Scientist: A proline sits in a loop at this site on our target, a uracil-DNA glycosylase-like domain-containing protein from Geobacteraceae, with charged and hydrophobic neighbours around it.

The target sequence is: MKWESYVRSSLKCDLCQGQNLLDAAAHPLFMEAAPNSTDILFIWEAPNKDDTCNPDKQHITVNPDTDPSGTFFHELFVEELGLEVSRHLFVTNSVLCLPRAKGNNNPVTATQMHCCSERLRSLIDLFAPRIVCPLGAKALRATALIEDHGFRRMGDAVNAERPYVWYDRLLFPLYHTSSRARNPFNGRPEERQRADWKQLRRLYDALDLKENPLGNQRMIL

The starting minibinder is: MSEEDEERAERKRRFAEQLIRVAEFLADEAAEGGEPEELVRAFRERLQAIRDSGDDADRSIRRLRPFFQAFHEARAAEREREREASEDDDDD

Predicted structure:
Amino acid sequence: MKWESYVRSSLKCDLCQGQNLLDAAAHPLFMEAAPNSTDILFIWEAPNKDDTCNPDKQHITVNPDTDPSGTFFHELFVEELGLEVSRHLFVTNSVLCLPRAKGNNNPVTATQMHCCSERLRSLIDLFAPRIVCPLGAKALRATALIEDHGFRRMGDAVNAERPYVWYDRLLFPLYHTSSRARNPFNGRPEERQRADWKQLRRLYDALDLKENPLGNQRMIL
Amino acid sequence: MSEEDEERAERKRRFAEQLIRVAEFLADEAAEGGEPEELVRAFRERLQAIRDSGDDADRSIRRLRPFFQAFHEARAAEREREREASEDDDDD
Repeated sequence: MKWESYVRSSLKCDLCQGQNLLDAAAHPLFMEAAPNSTDILFIWEAPNKDDTCNPDKQHITVNPDTDPSGTFFHELFVEELGLEVSRHLFVTNSVLCLPRAKGNNNPVTATQMHCCSERLRSLIDLFAPRIVCPLGAKALRATALIEDHGFRRMGDAVNAERPYVWYDRLLFPLYHTSSRARNPFNGRPEERQRADWKQLRRLYDALDLKENPLGNQRMIL
Repeated sequence: MSEEDEERAERKRRFAEQLIRVAEFLADEAAEGGEPEELVRAFRERLQAIRDSGDDADRSIRRLRPFFQAFHEARAAEREREREASEDDDDD
């Protein structure tokens, strides 16, 4: 109900049409199905070309087998966060549509991000995640368009004490899971990213710990 | 009250409860990370006062936001000093 309504309203959006912002193959991209848990929302930068163009996909895959960023994301999700992907995966992109090609890449622009900001806000309003995790600088900027949090650089956002109160949610910025983001020269090395995700798990546990004596409803029947 | 108003109020109450748990989480993380004991104690005392006040969700959220902001600013300054110290050591 909420999911179908969100998808339907997003398909009607035409703000980027006619502004030369999108790849010719672009269409709004979503998870294949409604999320089972909305506890933690991960915000990626933009749709990738394979998800957009491959007729066997046409949805956000975060592919653990063929996408190096997806492989590492799933590793962190399972090993450090310790949650079941099938039950807990809740992802979106800062922009719903594949950006216009520029050489071999499809870089998201500030203009497209501004145009799509209402769609990201709508998802967050409808599904009310407890924790919101922008992955990388572009996603961090997308969250600032909803409510400014004052961070301009990814390193500052991750190295300050997380989480932050943002948009009546908890913001927990993370580095992108790409190979480039793990570069020790100008990124965040894998062991530090693993510690980040362990901290995310500790936060998640802390949110549930005080409810536990009777936090799960007793099965009376 | 309307059904929408009740749902909004419940979301606010849940968020206020979550903020208190997050404040406890941050205090525990700061203590384990070696922050000055007086900073951690002052933060915990302020948090306890908020708990003891019996404030509604809106007031609790308003009182907690400045403490989160002050806390993360203090922690960011400490992390910057640690980063600078590490870089200086590496130069040797």

How do they meet?

Colleague: All structures and outcomes here are computed, with no experiment behind them. That proline, Pro163, touches Val22, Phe25 and Leu26 on the binder's first helix. The binder's third helix lies along target Glu161, Tyr164 and Val165.

Scientist: Each step edits the current lead, initially the starting binder. What do p.Gln18Ile and p.His72Arg do together?

Colleague: Computed binding stays about level, so neither is kept. Isoleucine touches target Leu207 as glutamine does. Arginine retains the histidine's contact with target Tyr164 but loses Glu161, despite their opposite charges.

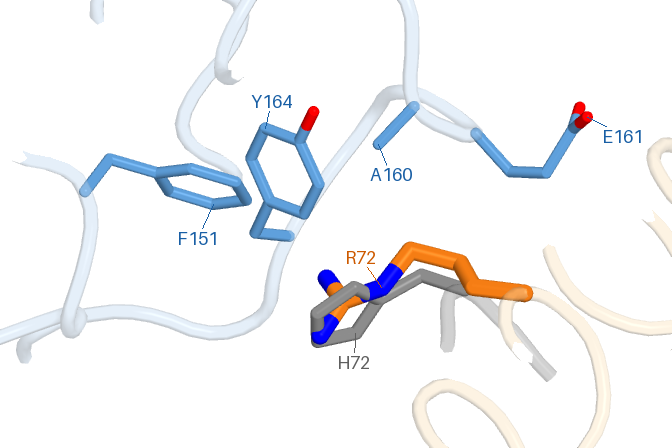
The p.His72Arg edit near target Glu161 and Tyr164, with the old side chain gray, the new one orange and target residues blue. Here and below, any dashes link polar atoms that lie close in one sampled model; the text follows the consensus of the predictions, so the two can differ.

Scientist: What about p.Glu29Phe, in the first helix?

Colleague: It is predicted to be harmful. Binder Glu29 forms a salt bridge with target Arg202, which an uncharged ring cannot supply. That may be the cost, though the variant cannot be placed reliably.

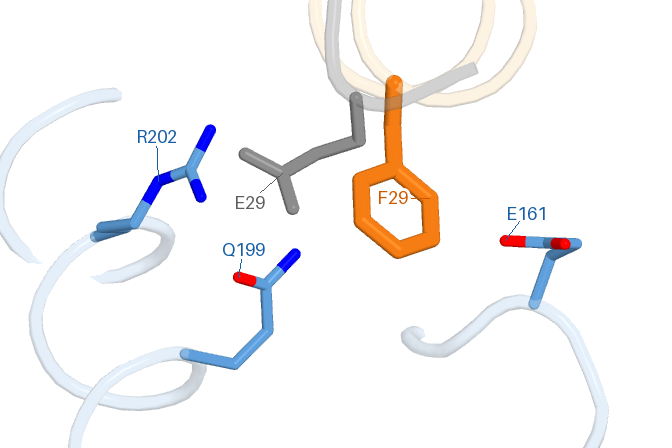
The p.Glu29Phe edit beside target Gln199 and Arg202.

Scientist: And p.Arg21Pro, in the same helix?

Colleague: The modelled interface improves, and this becomes the current lead. Arginine touches target Lys210 and Glu211, while proline keeps only Lys210, and binder Glu29 gains a hydrogen bond to target Gln199. Proline usually disturbs helices, but here it may adjust how this one sits.

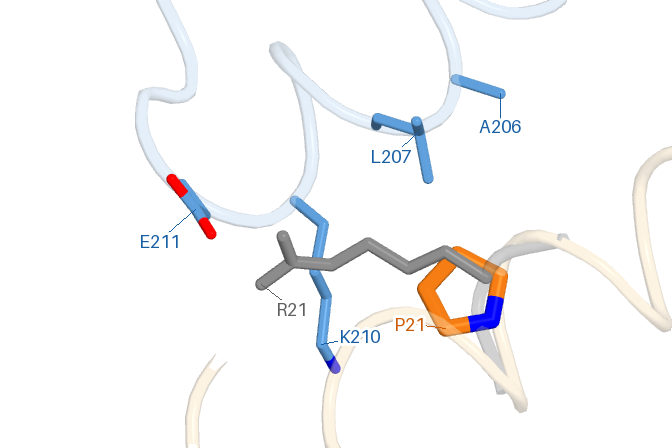
The p.Arg21Pro edit with target Lys210 and Glu211.

Scientist: How does p.His72Gln fare, in the third helix?

Colleague: Computed binding goes down, so histidine stays. Glutamine still touches target Tyr164 and adds a hydrogen bond to the Glu161 backbone. Binder Arg83 gains a salt bridge to target Asp156 but approaches the like-charged Arg153. These mixed changes don't clearly explain the decline.

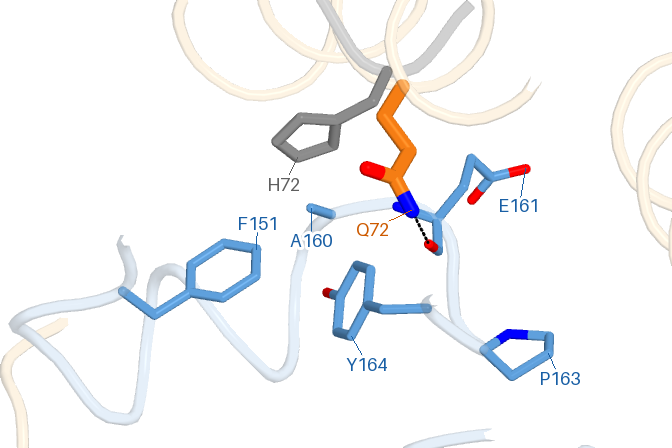
The p.His72Gln edit near target Glu161 and Tyr164.

Scientist: What happens with p.Phe15Tyr?

Colleague: The modelled interface deteriorates. This first-helix phenylalanine rests against target Val165, Asp168, Arg169 and Leu170. Tyrosine keeps only the charged pair, suggesting that its hydroxyl suits the hydrophobic part of the patch poorly.

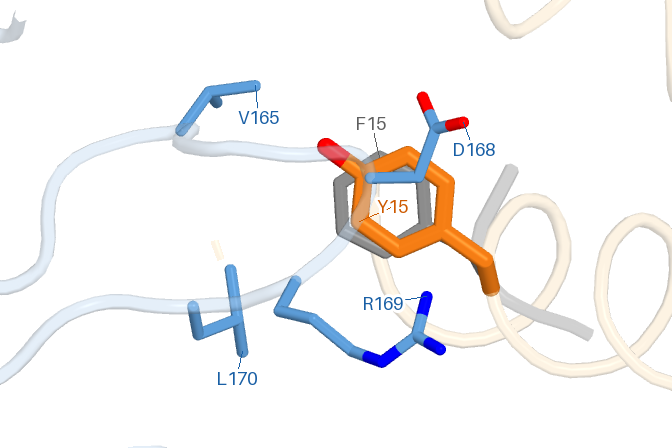
The p.Phe15Tyr edit among target Val165, Asp168, Arg169 and Leu170.

Scientist: What if a step combines p.Arg11Lys and p.Arg75Met?

Colleague: Computed binding goes up, and both are carried forward. In the first helix, Arg11 sits near the like-charged target Arg169. Lysine instead hydrogen-bonds to the backbone of target Asp125 and Leu126 and touches Ala128, although target Lys2 is close. In the third helix, methionine stays against target Glu161 without arginine's salt bridge. The new hydrogen bonds may help, but neither edit can be credited alone.

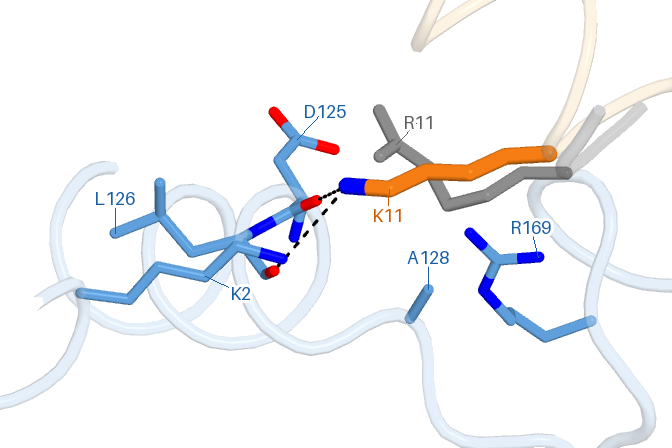
The p.Arg11Lys edit with target Lys2, Asp125, Leu126, Ala128 and Arg169.

Scientist: And p.His72Gln on this background?

Colleague: It is predicted to be very harmful. Here histidine touches target Glu161 and Tyr164 and hydrogen-bonds to the Glu161 backbone. Glutamine adds a bond to the Pro163 backbone but stops packing against Glu161. Binder Lys11, Phe71 and Arg79 also lose their packing with target Ala128, Glu161 and Ala160, respectively, so the ring may help seat the whole binder.

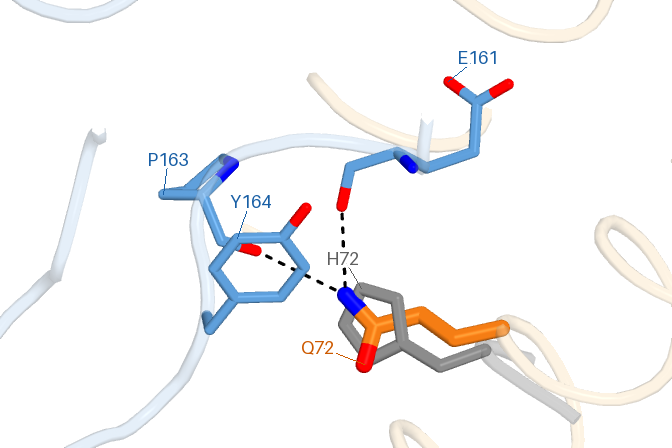
The p.His72Gln edit beside target Glu161, Pro163 and Tyr164.

Scientist: What comes of p.Glu7Arg with p.Asp56Ser?

Colleague: Computed binding goes down, and both are dropped. Glu7, in the first helix, forms a salt bridge with target Lys2, whereas arginine finds no lasting partner. Binder position 56, in a loop, has none either way. The charge reversal is a plausible cause, but it isn't isolated.

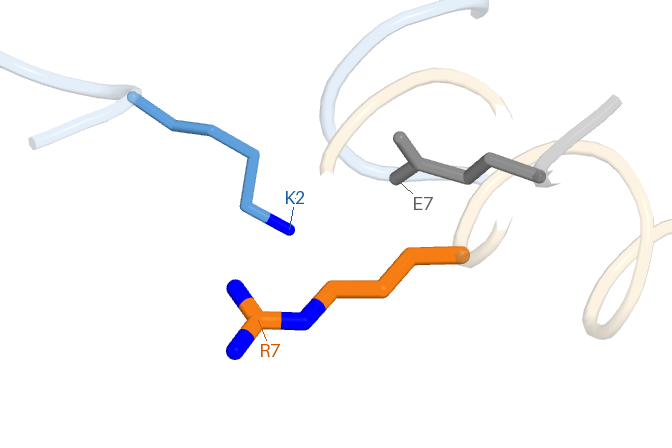
The p.Glu7Arg edit with target Lys2.

Scientist: How about p.Phe25Trp with p.Ala57Asn?

Colleague: The modelled interface deteriorates sharply. Binder Phe25 nestles among target Pro163, Arg202, Leu203 and Ala206, while Ala57, in the third helix, makes no consistent target contact. Tryptophan may be too bulky, but the variant's placement is uncertain and asparagine could contribute.

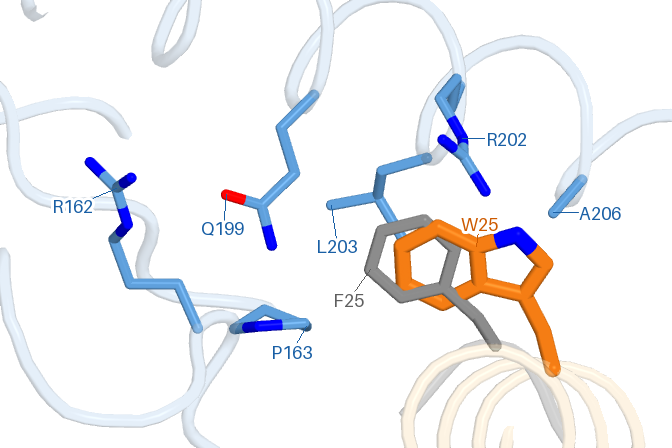
The p.Phe25Trp edit among target Pro163, Arg202, Leu203 and Ala206.

Scientist: And p.Leu19Ser with p.Phe25Glu?

Colleague: Computed binding goes down steeply, leaving no dependable pose. Binder Leu19 only grazes target Val165, but Phe25 occupies a largely nonpolar patch where burying a charge would probably be costly. Serine might also weaken the first helix.

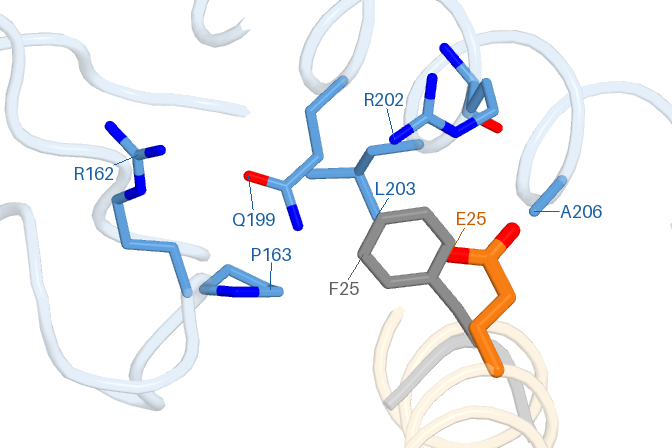
The p.Phe25Glu edit, overlaid on the earlier pose, near target Pro163 and Leu203.

Scientist: What about p.Phe25Tyr with p.Met75Gln?

Colleague: That pair is predicted to be very harmful, and its contacts cannot be assigned with confidence. Tyrosine brings a hydroxyl to the same patch, while glutamine replaces the methionine lying against target Glu161. All three replacements of Phe25 fit a snug, hydrophobic site, though each comes with another edit.

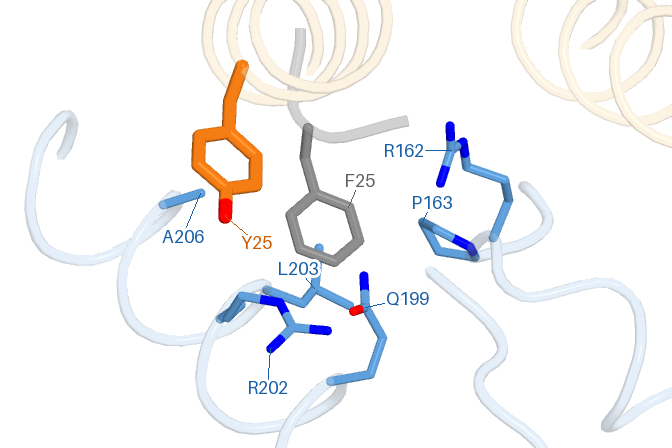
The p.Phe25Tyr edit with target Pro163, Arg202 and Leu203.

Scientist: What does p.Asp92Pro do?

Colleague: It is predicted to be harmless but offers no gain, so the current lead stands. Neither residue at the binder's tail end holds a target contact.

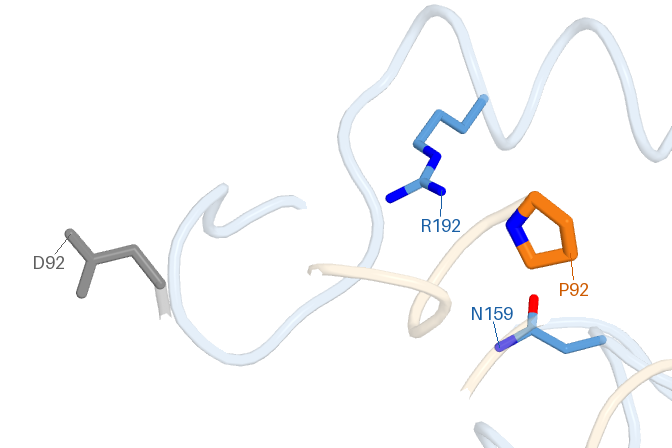
The p.Asp92Pro edit, with the old binder overlaid on the new pose, and target Asn159 and Arg192.

Scientist: And the step with p.Leu26Asp and p.Arg79Val?

Colleague: The modelled interface deteriorates greatly, and the binder's position becomes unclear. Leu26 lies against target Glu161 and Pro163, and Arg79, in the third helix, against target Ala160. Aspartate may repel Glu161, and valine may be too short to reach Ala160. Their effects can't be separated.

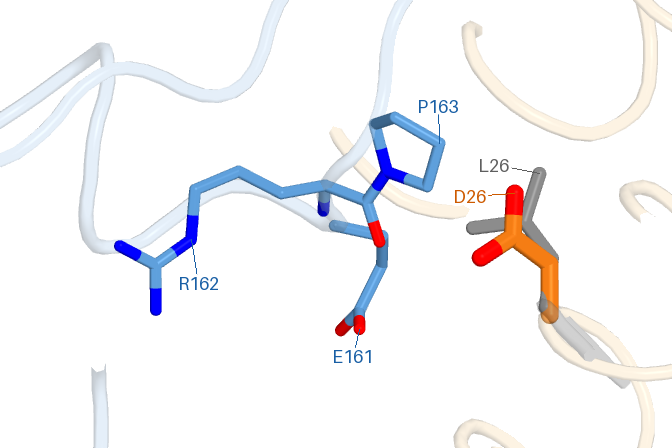
The p.Leu26Asp edit, overlaid on the earlier pose, beside target Glu161 and Pro163.

Scientist: How does p.Asp58Ile fare?

Colleague: It is predicted to be helpful and joins the current lead. Neither side chain at this third-helix position engages the target, and binder Phe15 loses its contact with target Val165, so the contacts don't explain the gain.

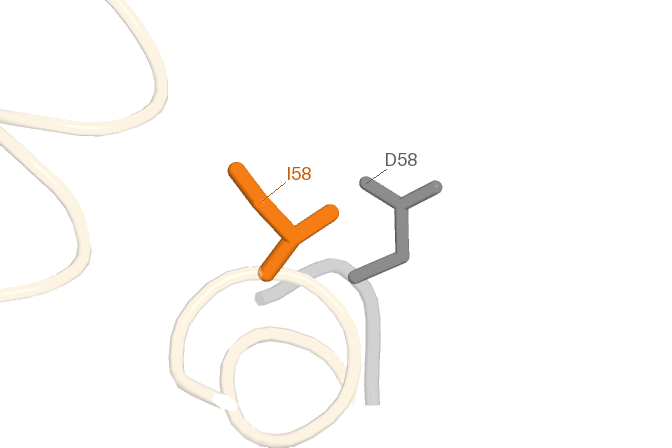
The p.Asp58Ile edit, with no target residue close enough to draw.

Scientist: What about the reversal, p.Pro21Arg?

Colleague: Computed binding goes down a long way, so proline stays. Arginine trades contact with target Lys210 for Leu207 and a salt bridge to Glu211. Meanwhile, binder Glu7 loses its bridge to target Lys2, and binder Lys11 leaves target Lys2 and Ala128. Proline may therefore help position the beginning of this helix.

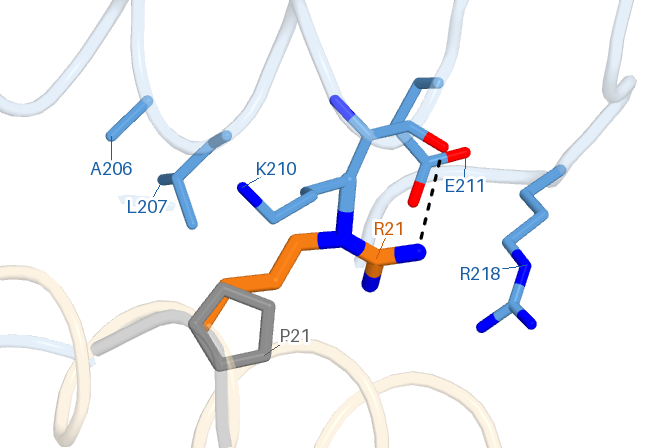
The p.Pro21Arg edit with target Leu207, Lys210 and Glu211.

Scientist: Which design comes out best?

Colleague: The one carrying p.Arg11Lys, p.Arg21Pro, p.Asp58Ile and p.Arg75Met. Its predicted binding is far better than the starting binder's, and its interface is modelled with confidence.

Its sequence is: MSEEDEERAEKKRRFAEQLIPVAEFLADEAAEGGEPEELVRAFRERLQAIRDSGDDAIRSIRRLRPFFQAFHEAMAAEREREREASEDDDDD

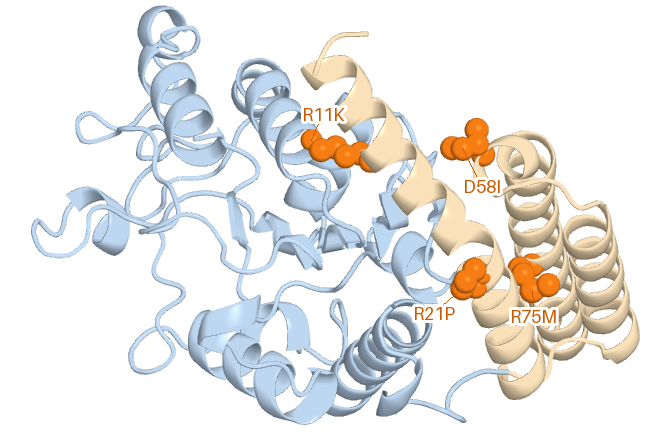
The final complex, with the target pale blue, the binder pale orange and side chains that differ from the start as orange spheres.

Scientist: So what does this target want from a binder?

Colleague: The predictions favor hydrophobic side chains around target Pro163, supplied by Val22, Phe25 and Leu26. Polar contacts flank them: Glu29 pairs with target Arg202, Glu7 with target Lys2, and Lys11 reaches the target backbone. They also favor phenylalanine over tyrosine at binder position 15, proline over arginine at 21, and histidine over glutamine at 72, beside target Glu161 and Tyr164. Away from the interface, isoleucine beats aspartate at 58.

They argue against replacing Glu29 with phenylalanine and, less certainly because those edits come in pairs, against a larger or charged residue at 25, an acid at 26 or a positive charge at 7. An extra hydrogen bond or salt bridge need not raise computed binding when contacts elsewhere are lost.